The surface covered by the binder, a nanobody, spanned short helical stretches of a dipteran sulfurtransferase and the loops beside them. It offered exposed backbone for hydrogen bonding, flanked by a mixture of nonpolar, polar and charged side chains. All structures and binding effects described here were computed, and experiments would be needed to confirm them.

Target sequence: MATYEEVKDIPNHPEKYLFDVRNESELKETGVLPASINIPLSELEKALNLPEEDFAQTYGRVKPAVDAVLIFSCKAGGRAARAANLASTLGFTNAKAYAGSWTEWQAKQS

Starting nanobody: EVQLVESGGGLVQPGGSLRLSCAASGFPFSYYPMSWVRQAPGKGLEWIGRINVLGYTNYNPSLESLVTISRDNSKNTLYLQMNSLRAEDTATYYCARNLGYYASSSGIWGLDVWGQGTTVTVSS

Computed backbone of the complex, before any changes:
Amino acid sequence: MATYEEVKDIPNHPEKYLFDVRNESELKETGVLPASINIPLSELEKALNLPEEDFAQTYGRVKPAVDAVLIFSCKAGGRAARAANLASTLGFTNAKAYAGSWTEWQAKQS
Amino acid sequence: EVQLVESGGGLVQPGGSLRLSCAASGFPFSYYPMSWVRQAPGKGLEWIGRINVLGYTNYNPSLESLVTISRDNSKNTLYLQMNSLRAEDTATYYCARNLGYYASSSGIWGLDVWGQGTTVTVSS
């Protein structure tokens, strides 16, 4: 499980990946986590199977290596947990969920 | 203090070219995608385009033939090159920082830090 403090620090860690698996309409409504990459959960398996060049062109980051730290967020944690499990089944060895997700993030912005 | 300062605006004749600059400070510029947005007098905001941290660009389709966005991370500077300018390109031009990376490129949502703008007037 990723903590709020770990997620807050992501902008200082270009080697780590913060994925927001909400749909774009949710992001337009709430805003985004800093330095996050939006890949809706329904598209995640296809995205993580893309060739490196296609991933970089589509998502604006170099495709993560299989041992990269991947943190998944959503609204309340359910989709984030499913995303981390999916990434693990695809061979990503350091996938974890930010269980609090947007709900915790928003509550801790003051 | 996170800050964006646009420069390079001014008066230009139709058909002319202009390059705008945006100086960034107070944050690690190279880690953030950046956007340009404009607002013509009496009109709403119009998103021009974005450049991500790898240098890939996405443009408003209506403007993509007229503009080129680039960045120089060693100088913490974002650029907008405009060519073949027309009277309807008269506007205040803003640079803005994106909070995240997006497959869909449209719109001004997700922009958290804005500059004060630089004014471009296209007039004969």
């Amino acid at each position: 499980m990723a903590t709020y403090e770990e997620v807050k620090d992501i902008p200082n860690h270009p080697e780590k990946y913060l994925f927001d698996v909400r749909n774009e309409s949710e992001l337009k409504e709430t805003g985004v986590l800093p330095a996050s990459i939006n890949i809706p959960l329904s598209e995640l398996e296809k995205a993580l199977n893309l060739p490196e060049e296609d991933f970089a062109q589509t998502y604006g980051r170099v495709k993560p290596a299989v041992d990269a730290v991947l943190i998944f967020s959503c609204k309340a944690g359910g989709r984030a947990a499913r995303a981390a499990n999916l990434a693990s089944t695809l061979g990503f060895t350091n996938a974890k969920a930010y269980a609090g997700s947007w709900t915790e993030w928003q509550a801790k912005q003051s | 203090e996170v800050q964006l300062v646009e420069s390079g605006g001014g008066l230009v004749q139709p058909g002319g070219s202009l390059r705008l600059s945006c100086a960034a400070s107070g944050f690690p510029f190279s880690y953030y995608p950046m956007s340009w947005v404009r607002q013509a007098p009496g009109k709403g905001l119009e998103w021009i385009g974005r450049i991500n941290v790898l240098g890939y660009t996405n443009y408003n389709p209506s403007l993509e033939s007229l503009v080129t966005i680039s960045r120089d991370n060693s100088k913490n500077t974002l650029y907008l090159q405009m060519n073949s300018l027309r009277a309807e390109d008269t506007a205040t031009y803003y640079c803005a920082r994106n909070l995240g990376y997006y497959a869909s490129s449209s719109g001004i949502w997700g922009l958290d830090v804005w500059g004060q703008g630089t004014t471009v007037t296209v007039s004969s």

Residues are numbered sequentially along each chain, without an antibody numbering scheme. In the starting model, the binder's third binding loop, CDR3, formed backbone hydrogen bonds from Leu99 to target Ala35 and from Tyr101 to target Ser36 and Asn38. CDR2 lay against the target stretch from Ala56 to Val62, and CDR1 reached target Pro14. Each trial edited the running best, initially this nanobody, and was compared with it.

## Trial 1: Leu54 and Trp109

Changing leucine 54 to histidine and tryptophan 109 to glutamine weakened the modelled interaction. In CDR2, Leu54 had rested against target Ala56, Gly60, Arg61 and Val62, while Trp109 in CDR3 had covered target Glu24, Leu27 and Lys28. The variant could not be placed reliably, but polar replacements plausibly suited these packing roles less well.

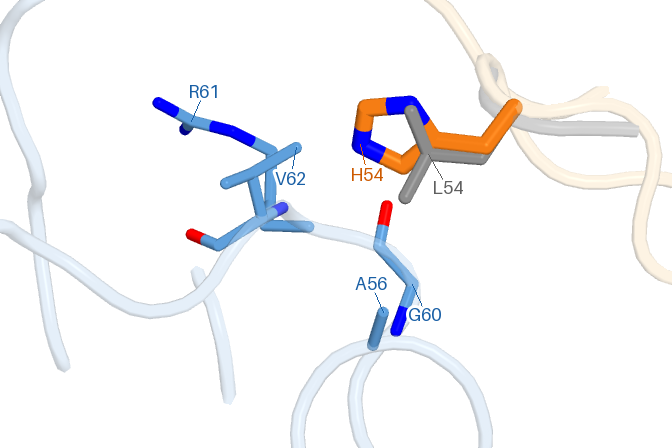
Leucine 54 to histidine, overlaid on the earlier pose, with the old side chain gray, the new one orange and target Ala56, Gly60, Arg61 and Val62 blue. Only one of the repeated predictions is pictured each time, with dashes for its possible hydrogen bonds; the text follows the consensus of the predictions, so the two can differ.

## Trial 2: Trp109

With tryptophan 109 to lysine alone, the modelled interaction again became weaker. No dependable pose emerged. Although lysine could in principle pair with target Glu24, it probably could not replace the broad indole ring against target Leu27 and Lys28.

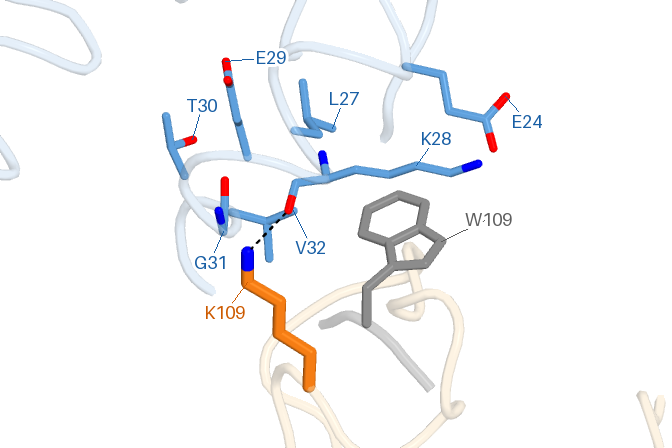
Tryptophan 109 to lysine, near target Glu24, Leu27, Lys28 and Val32.

## Trial 3: Leu54 and Tyr101

Leucine 54 to isoleucine and tyrosine 101 to leucine gave a weaker modelled interaction. Besides its backbone bonds, Tyr101 had lain against target Ile37, Gly60 and Arg61. Both replacements were hydrophobic, suggesting that shape mattered, though the variant's placement was uncertain and neither edit was isolated.

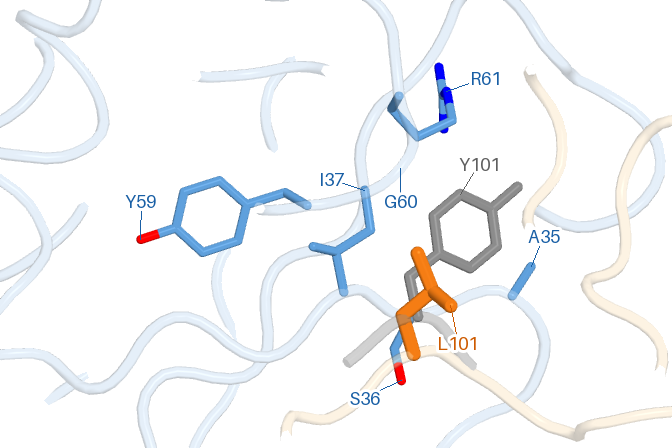
Tyrosine 101 to leucine, near target Ser36, Ile37, Tyr59 and Arg61.

## Trial 4: Val53

After valine 53 to lysine in CDR2, the modelled interaction was weaker. Val53 had only grazed target Gly60 and Arg61, and the variant had no trustworthy pose. A long, charged side chain may have been harder to accommodate there than compact valine. The starting nanobody remained the running best.

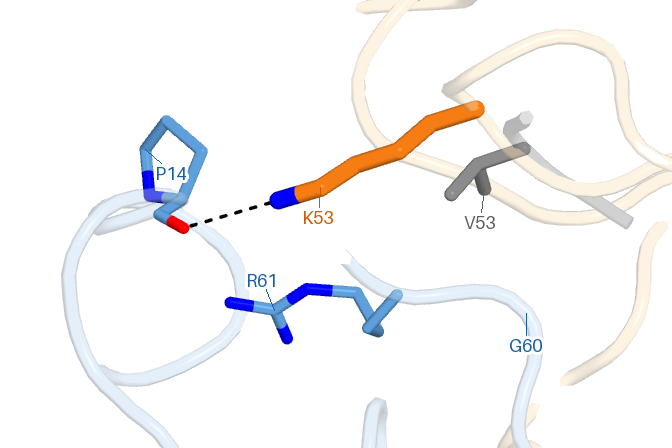
Valine 53 to lysine, near target Pro14, Gly60 and Arg61.

## Trial 5: Tyr102 and Ala103

Tyrosine 102 to isoleucine and alanine 103 to proline, both in CDR3, made the modelled interaction much stronger. Ile102 kept contact with target Leu27 and Asn38 and exchanged target Val32 for Glu24. Where alanine had met only target Tyr59, proline also reached target Asn38 and Thr58, and binder Tyr101 now lay against that same tyrosine. A branched side chain followed by a rigid ring may have fitted the loop more closely to the surface. Both edits were carried forward.

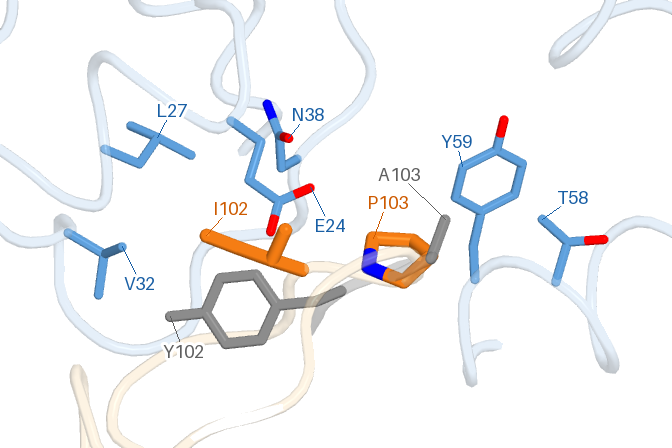
Tyrosine 102 to isoleucine and alanine 103 to proline, near target Glu24, Leu27, Asn38 and Tyr59.

## Trial 6: Ile102 and Trp109

Combining isoleucine 102 to tyrosine with tryptophan 109 to proline left the modelled interaction much weaker. Trp109 had by now covered target Leu27, Lys28 and Val32, a span that proline was unlikely to match. Without a reliable pose, the consequences of either edit could not be traced, and both were dropped.

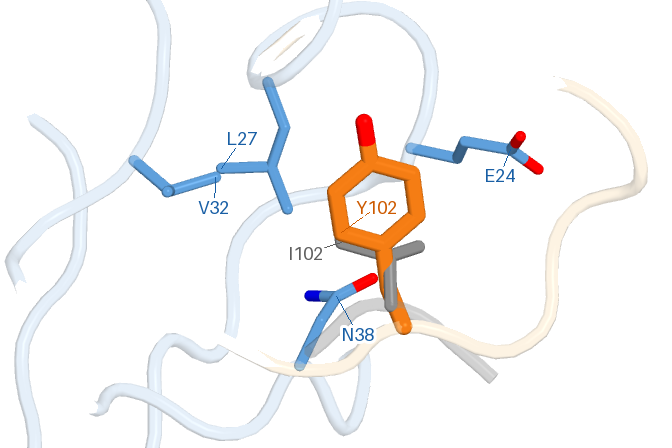
Isoleucine 102 to tyrosine, near target Glu24, Leu27, Val32 and Asn38.

## Trial 7: Pro33 and Gly110

Proline 33 to threonine in CDR1 and glycine 110 to histidine in CDR3 strengthened the modelled interaction, and both entered the running best. Neither position touched the target consistently before or after, and binder Pro103 lost its packing against target Thr58. The contacts therefore did not explain the gain.

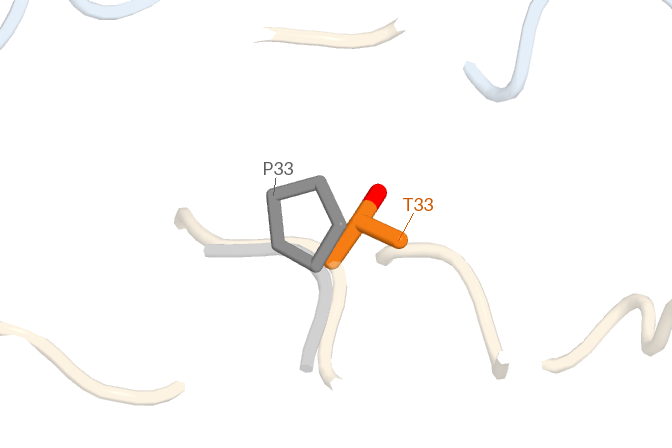
Proline 33 to threonine, with no target residue near enough to draw.

## Trial 8: Val53 and Tyr56

With valine 53 to histidine and tyrosine 56 to aspartate, both in CDR2, the modelled interaction weakened greatly. Tyr56 had leaned on Ala56 and Gln57 of a target helix. Losing that ring or crowding binder position 53 could have been responsible, but no convincing pose was obtained. Neither edit was kept.

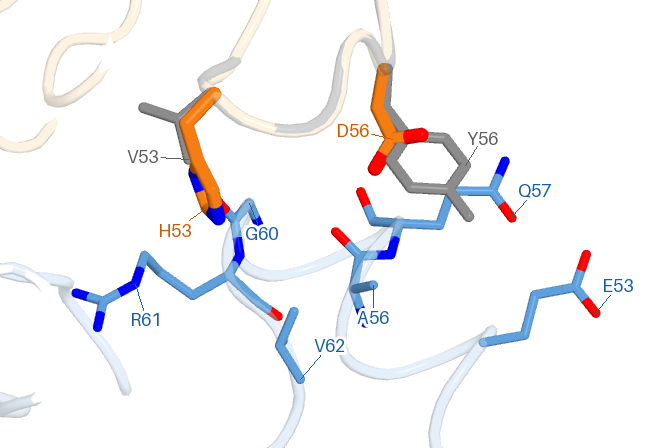
Tyrosine 56 to aspartate and valine 53 to histidine, overlaid on the earlier pose near target Ala56, Gln57, Gly60 and Arg61.

## Trial 9: Tyr31

Tyrosine 31 to methionine in CDR1 produced a stronger modelled interaction and was retained. Tyrosine had contacted target Pro14, whereas methionine reached target Pro11 as well. Binder Pro28 and Tyr32 also settled against target Pro11, and binder Val53 against target Arg61. The flexible, nonpolar side chain probably let CDR1 fit more closely around the two proline rings.

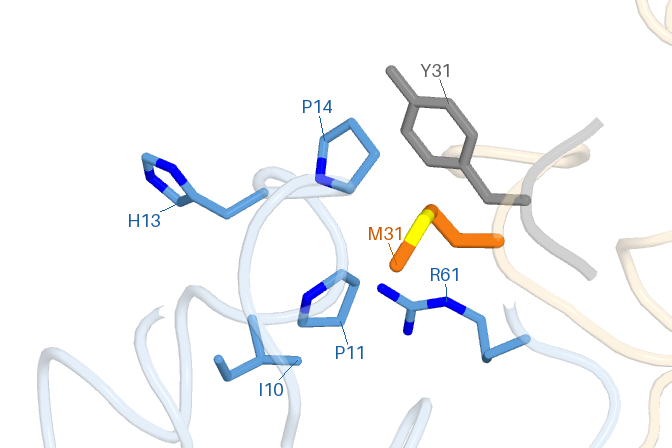
Tyrosine 31 to methionine, near target Pro11, Pro14 and Arg61.

## Trial 10: Tyr101

Changing tyrosine 101 to glutamine made the modelled interaction much weaker, so tyrosine stayed. Glutamine preserved the backbone bonds to target Ser36 and Asn38 and the contact with target Tyr59, leaving the loss unexplained by contacts. The aromatic ring may have packed more fully or steadied the loop.

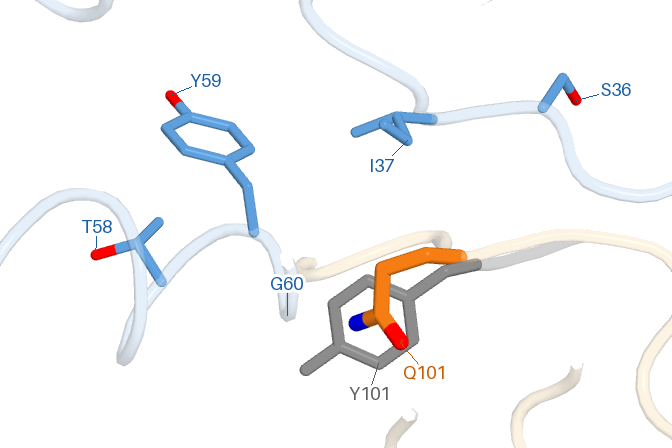
Tyrosine 101 to glutamine, near target Ser36, Ile37 and Tyr59.

## Trial 11: Pro28 and Ile102

Proline 28 to threonine in CDR1, together with isoleucine 102 to tyrosine, sharply weakened the modelled interaction. Thr28 only brushed target Pro11 and Asn12. Tyr102 gained a hydrogen bond to target Ser36 and traded target Glu24 for Val32, while binder Pro103 lost target Asn38. The new bond apparently did not compensate for the altered packing, and the pair was discarded.

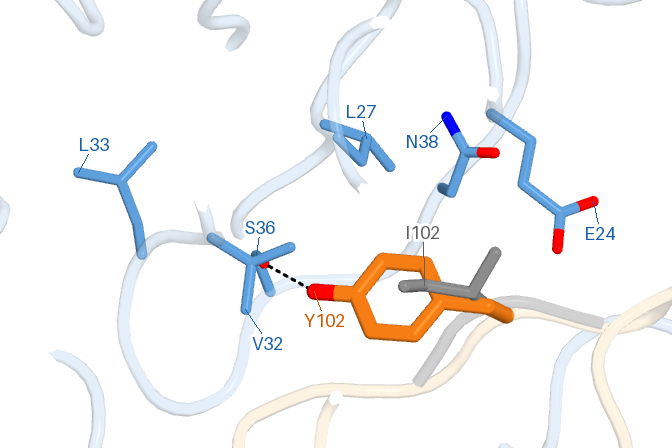
Isoleucine 102 to tyrosine, near target Leu27, Val32, Ser36 and Asn38.

## Trial 12: Tyr32

Tyrosine 32 to aspartate in CDR1 yielded a weaker modelled interaction and was not kept. Both this position and binder Pro28 lost their packing against target Pro11. Hydrogen bonds from binder Leu99 to target Ala35 and binder Ser105 to target Glu24 also disappeared, suggesting that the ring helped seat more than its own loop.

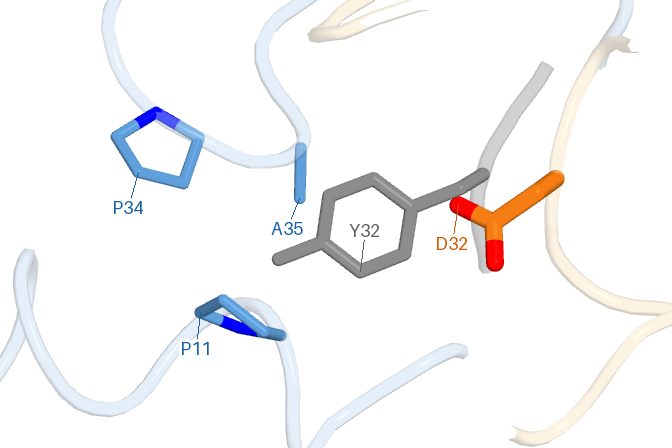
Tyrosine 32 to aspartate, near target Pro11, Pro34 and Ala35.

## Trial 13: Ile102 and Pro103

On reverting isoleucine 102 to tyrosine and proline 103 to alanine, the modelled interaction became far weaker. Tyr102 lacked isoleucine's contact with target Leu27, and Ala103 merely skimmed target Thr58 instead of meeting target Asn38 and Tyr59. This supported keeping the isoleucine and proline pair, without separating their contributions.

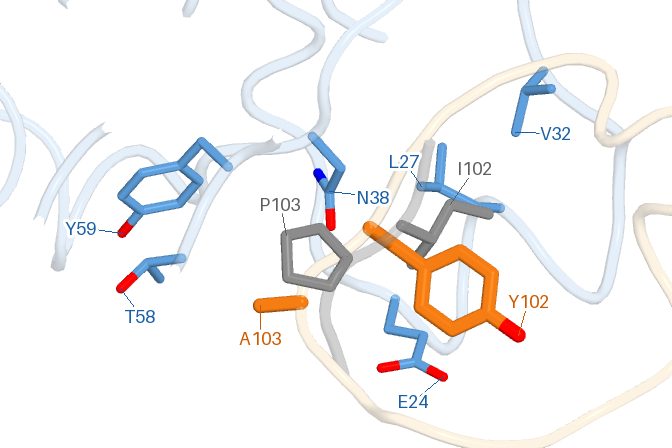
Isoleucine 102 to tyrosine and proline 103 to alanine, near target Leu27, Asn38, Thr58 and Tyr59.

## Trial 14: Val53

Valine 53 to glutamate weakened the modelled interaction. Valine had packed against target Arg61, but glutamate made only glancing contact with target Gly60 and Arg61, despite the latter's opposite charge. Since lysine had also been unfavorable, the position seemed to prefer a small nonpolar residue, and valine remained.

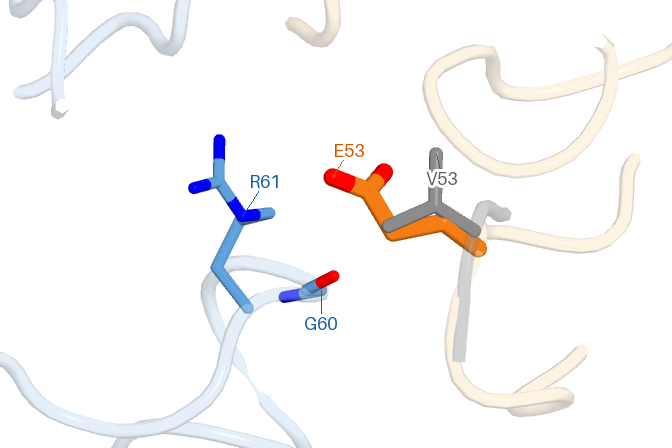
Valine 53 to glutamate, near target Gly60 and Arg61.

## Trial 15: Pro28 and Ser104

Proline 28 to asparagine and serine 104 to histidine left the modelled interaction essentially unchanged. Asn28 replaced packing against target Pro11 with a hydrogen bond to its backbone. In CDR3, His104 gave up serine's bond to target Glu24, and binder Ile102 lost target Leu27. Gains and losses may have balanced, and the running best stood.

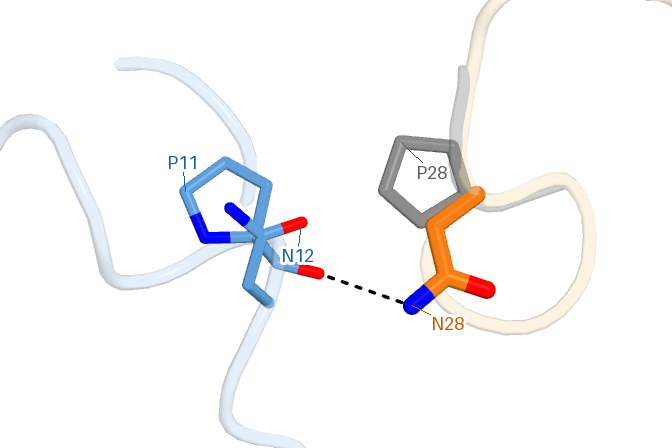
Proline 28 to asparagine, near target Pro11 and Asn12.

## Trial 16: Pro103 and Ser104

After proline 103 to glycine and serine 104 to glycine, the modelled interaction was much weaker. Packing against target Asn38 and Tyr59 vanished, as did Ser104's hydrogen bond to target Glu24. Consecutive glycines probably also loosened the loop, making it costlier to order. Both edits were set aside.

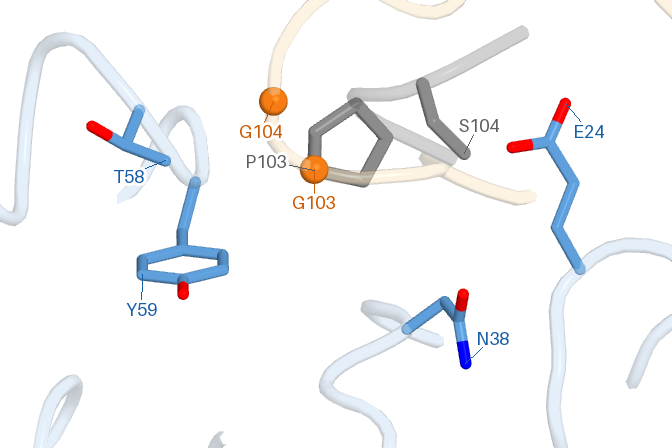
Proline 103 to glycine and serine 104 to glycine, near target Glu24, Asn38, Thr58 and Tyr59.

## Trial 17: Gly100 and Tyr101

Glycine 100 to glutamine and tyrosine 101 to phenylalanine, in CDR3, greatly weakened the modelled interaction and were dropped. Where glycine had made only faint contact, Gln100 hydrogen-bonded to target Asp20 and Ser36 and packed against target Val32, Ser36 and Ile37. Phe101 kept tyrosine's contacts. These contacts did not account for the loss, which might have reflected backbone strain or the missing hydroxyl.

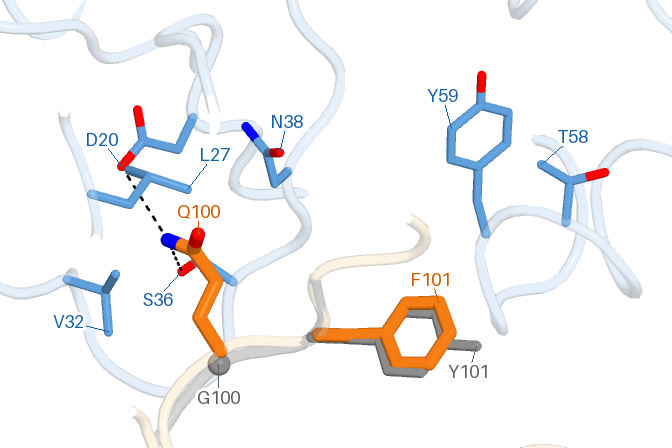
Glycine 100 to glutamine and tyrosine 101 to phenylalanine, near target Asp20, Ser36, Asn38 and Tyr59.

## Trial 18: Ile102 and His110

Isoleucine 102 to tyrosine with histidine 110 to glycine gave a far weaker modelled interaction, and neither was adopted. Tyr102 kept target Asn38 but lost target Glu24 and Leu27, while binder Pro103 and Ser105 also lost contacts. His110 had only grazed target Val32, so the visible disruption centred on position 102, although glycine may have contributed.

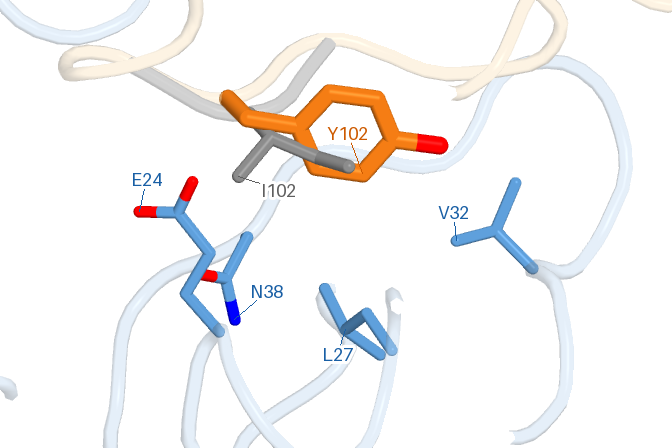
Isoleucine 102 to tyrosine, near target Glu24, Leu27 and Asn38.

## Trial 19: Met31 and Pro103

With methionine 31 to phenylalanine and proline 103 to serine, the modelled interaction grew much weaker. Like the original tyrosine, Phe31 reached only target Pro14, and binder Pro28 and Tyr32 lost target Pro11. Ser103 lost target Asn38 and scarcely met target Thr58 and Tyr59. Either loop could have contributed, and the edits were discarded.

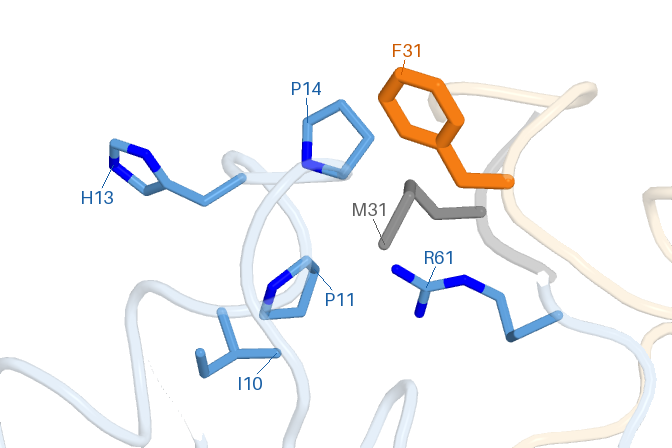
Methionine 31 to phenylalanine, near target Pro11, Pro14 and Arg61.

## What the predictions favored

The best design overall came from trial 9, with a modelled interaction much stronger than at the start. It carried tyrosine 31 to methionine, proline 33 to threonine, tyrosine 102 to isoleucine, alanine 103 to proline and glycine 110 to histidine.

Final nanobody: EVQLVESGGGLVQPGGSLRLSCAASGFPFSMYTMSWVRQAPGKGLEWIGRINVLGYTNYNPSLESLVTISRDNSKNTLYLQMNSLRAEDTATYYCARNLGYIPSSSGIWHLDVWGQGTTVTVSS

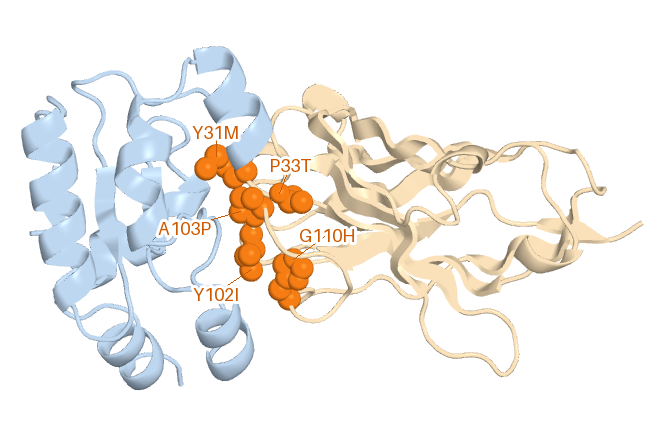
The final complex, with the target pale blue, the binder pale orange and side chains differing from the start as orange spheres.

The predictions favored a CDR3 whose backbone, at Leu99 and Tyr101, bonded to target Ala35, Ser36 and Asn38. Around this anchor they preferred aromatic Tyr101 and rigid Pro103 against target Tyr59, with branched Ile102 and broad Trp109 against target Leu27. Small, polar Ser104 and Ser105 of the binder supplied hydrogen bonds to target Glu24.

On the flanks, the models favored flexible, nonpolar Met31 across target Pro11 and Pro14, aromatic Tyr32 on target Pro11, and hydrophobic or aromatic Val53, Leu54 and Tyr56 along target Ala56 to Val62. Binder Thr33 and His110 helped as a pair for no evident reason.

The predictions argued against charge at binder positions 32, 53 and 109 and glutamine at 101. On evidence from combined edits only, they also disfavored tyrosine at 102 and the loss of proline at 103. Overall, close-fitting packing was a better guide to a stronger modelled interaction than added hydrogen bonds or apparently complementary charges.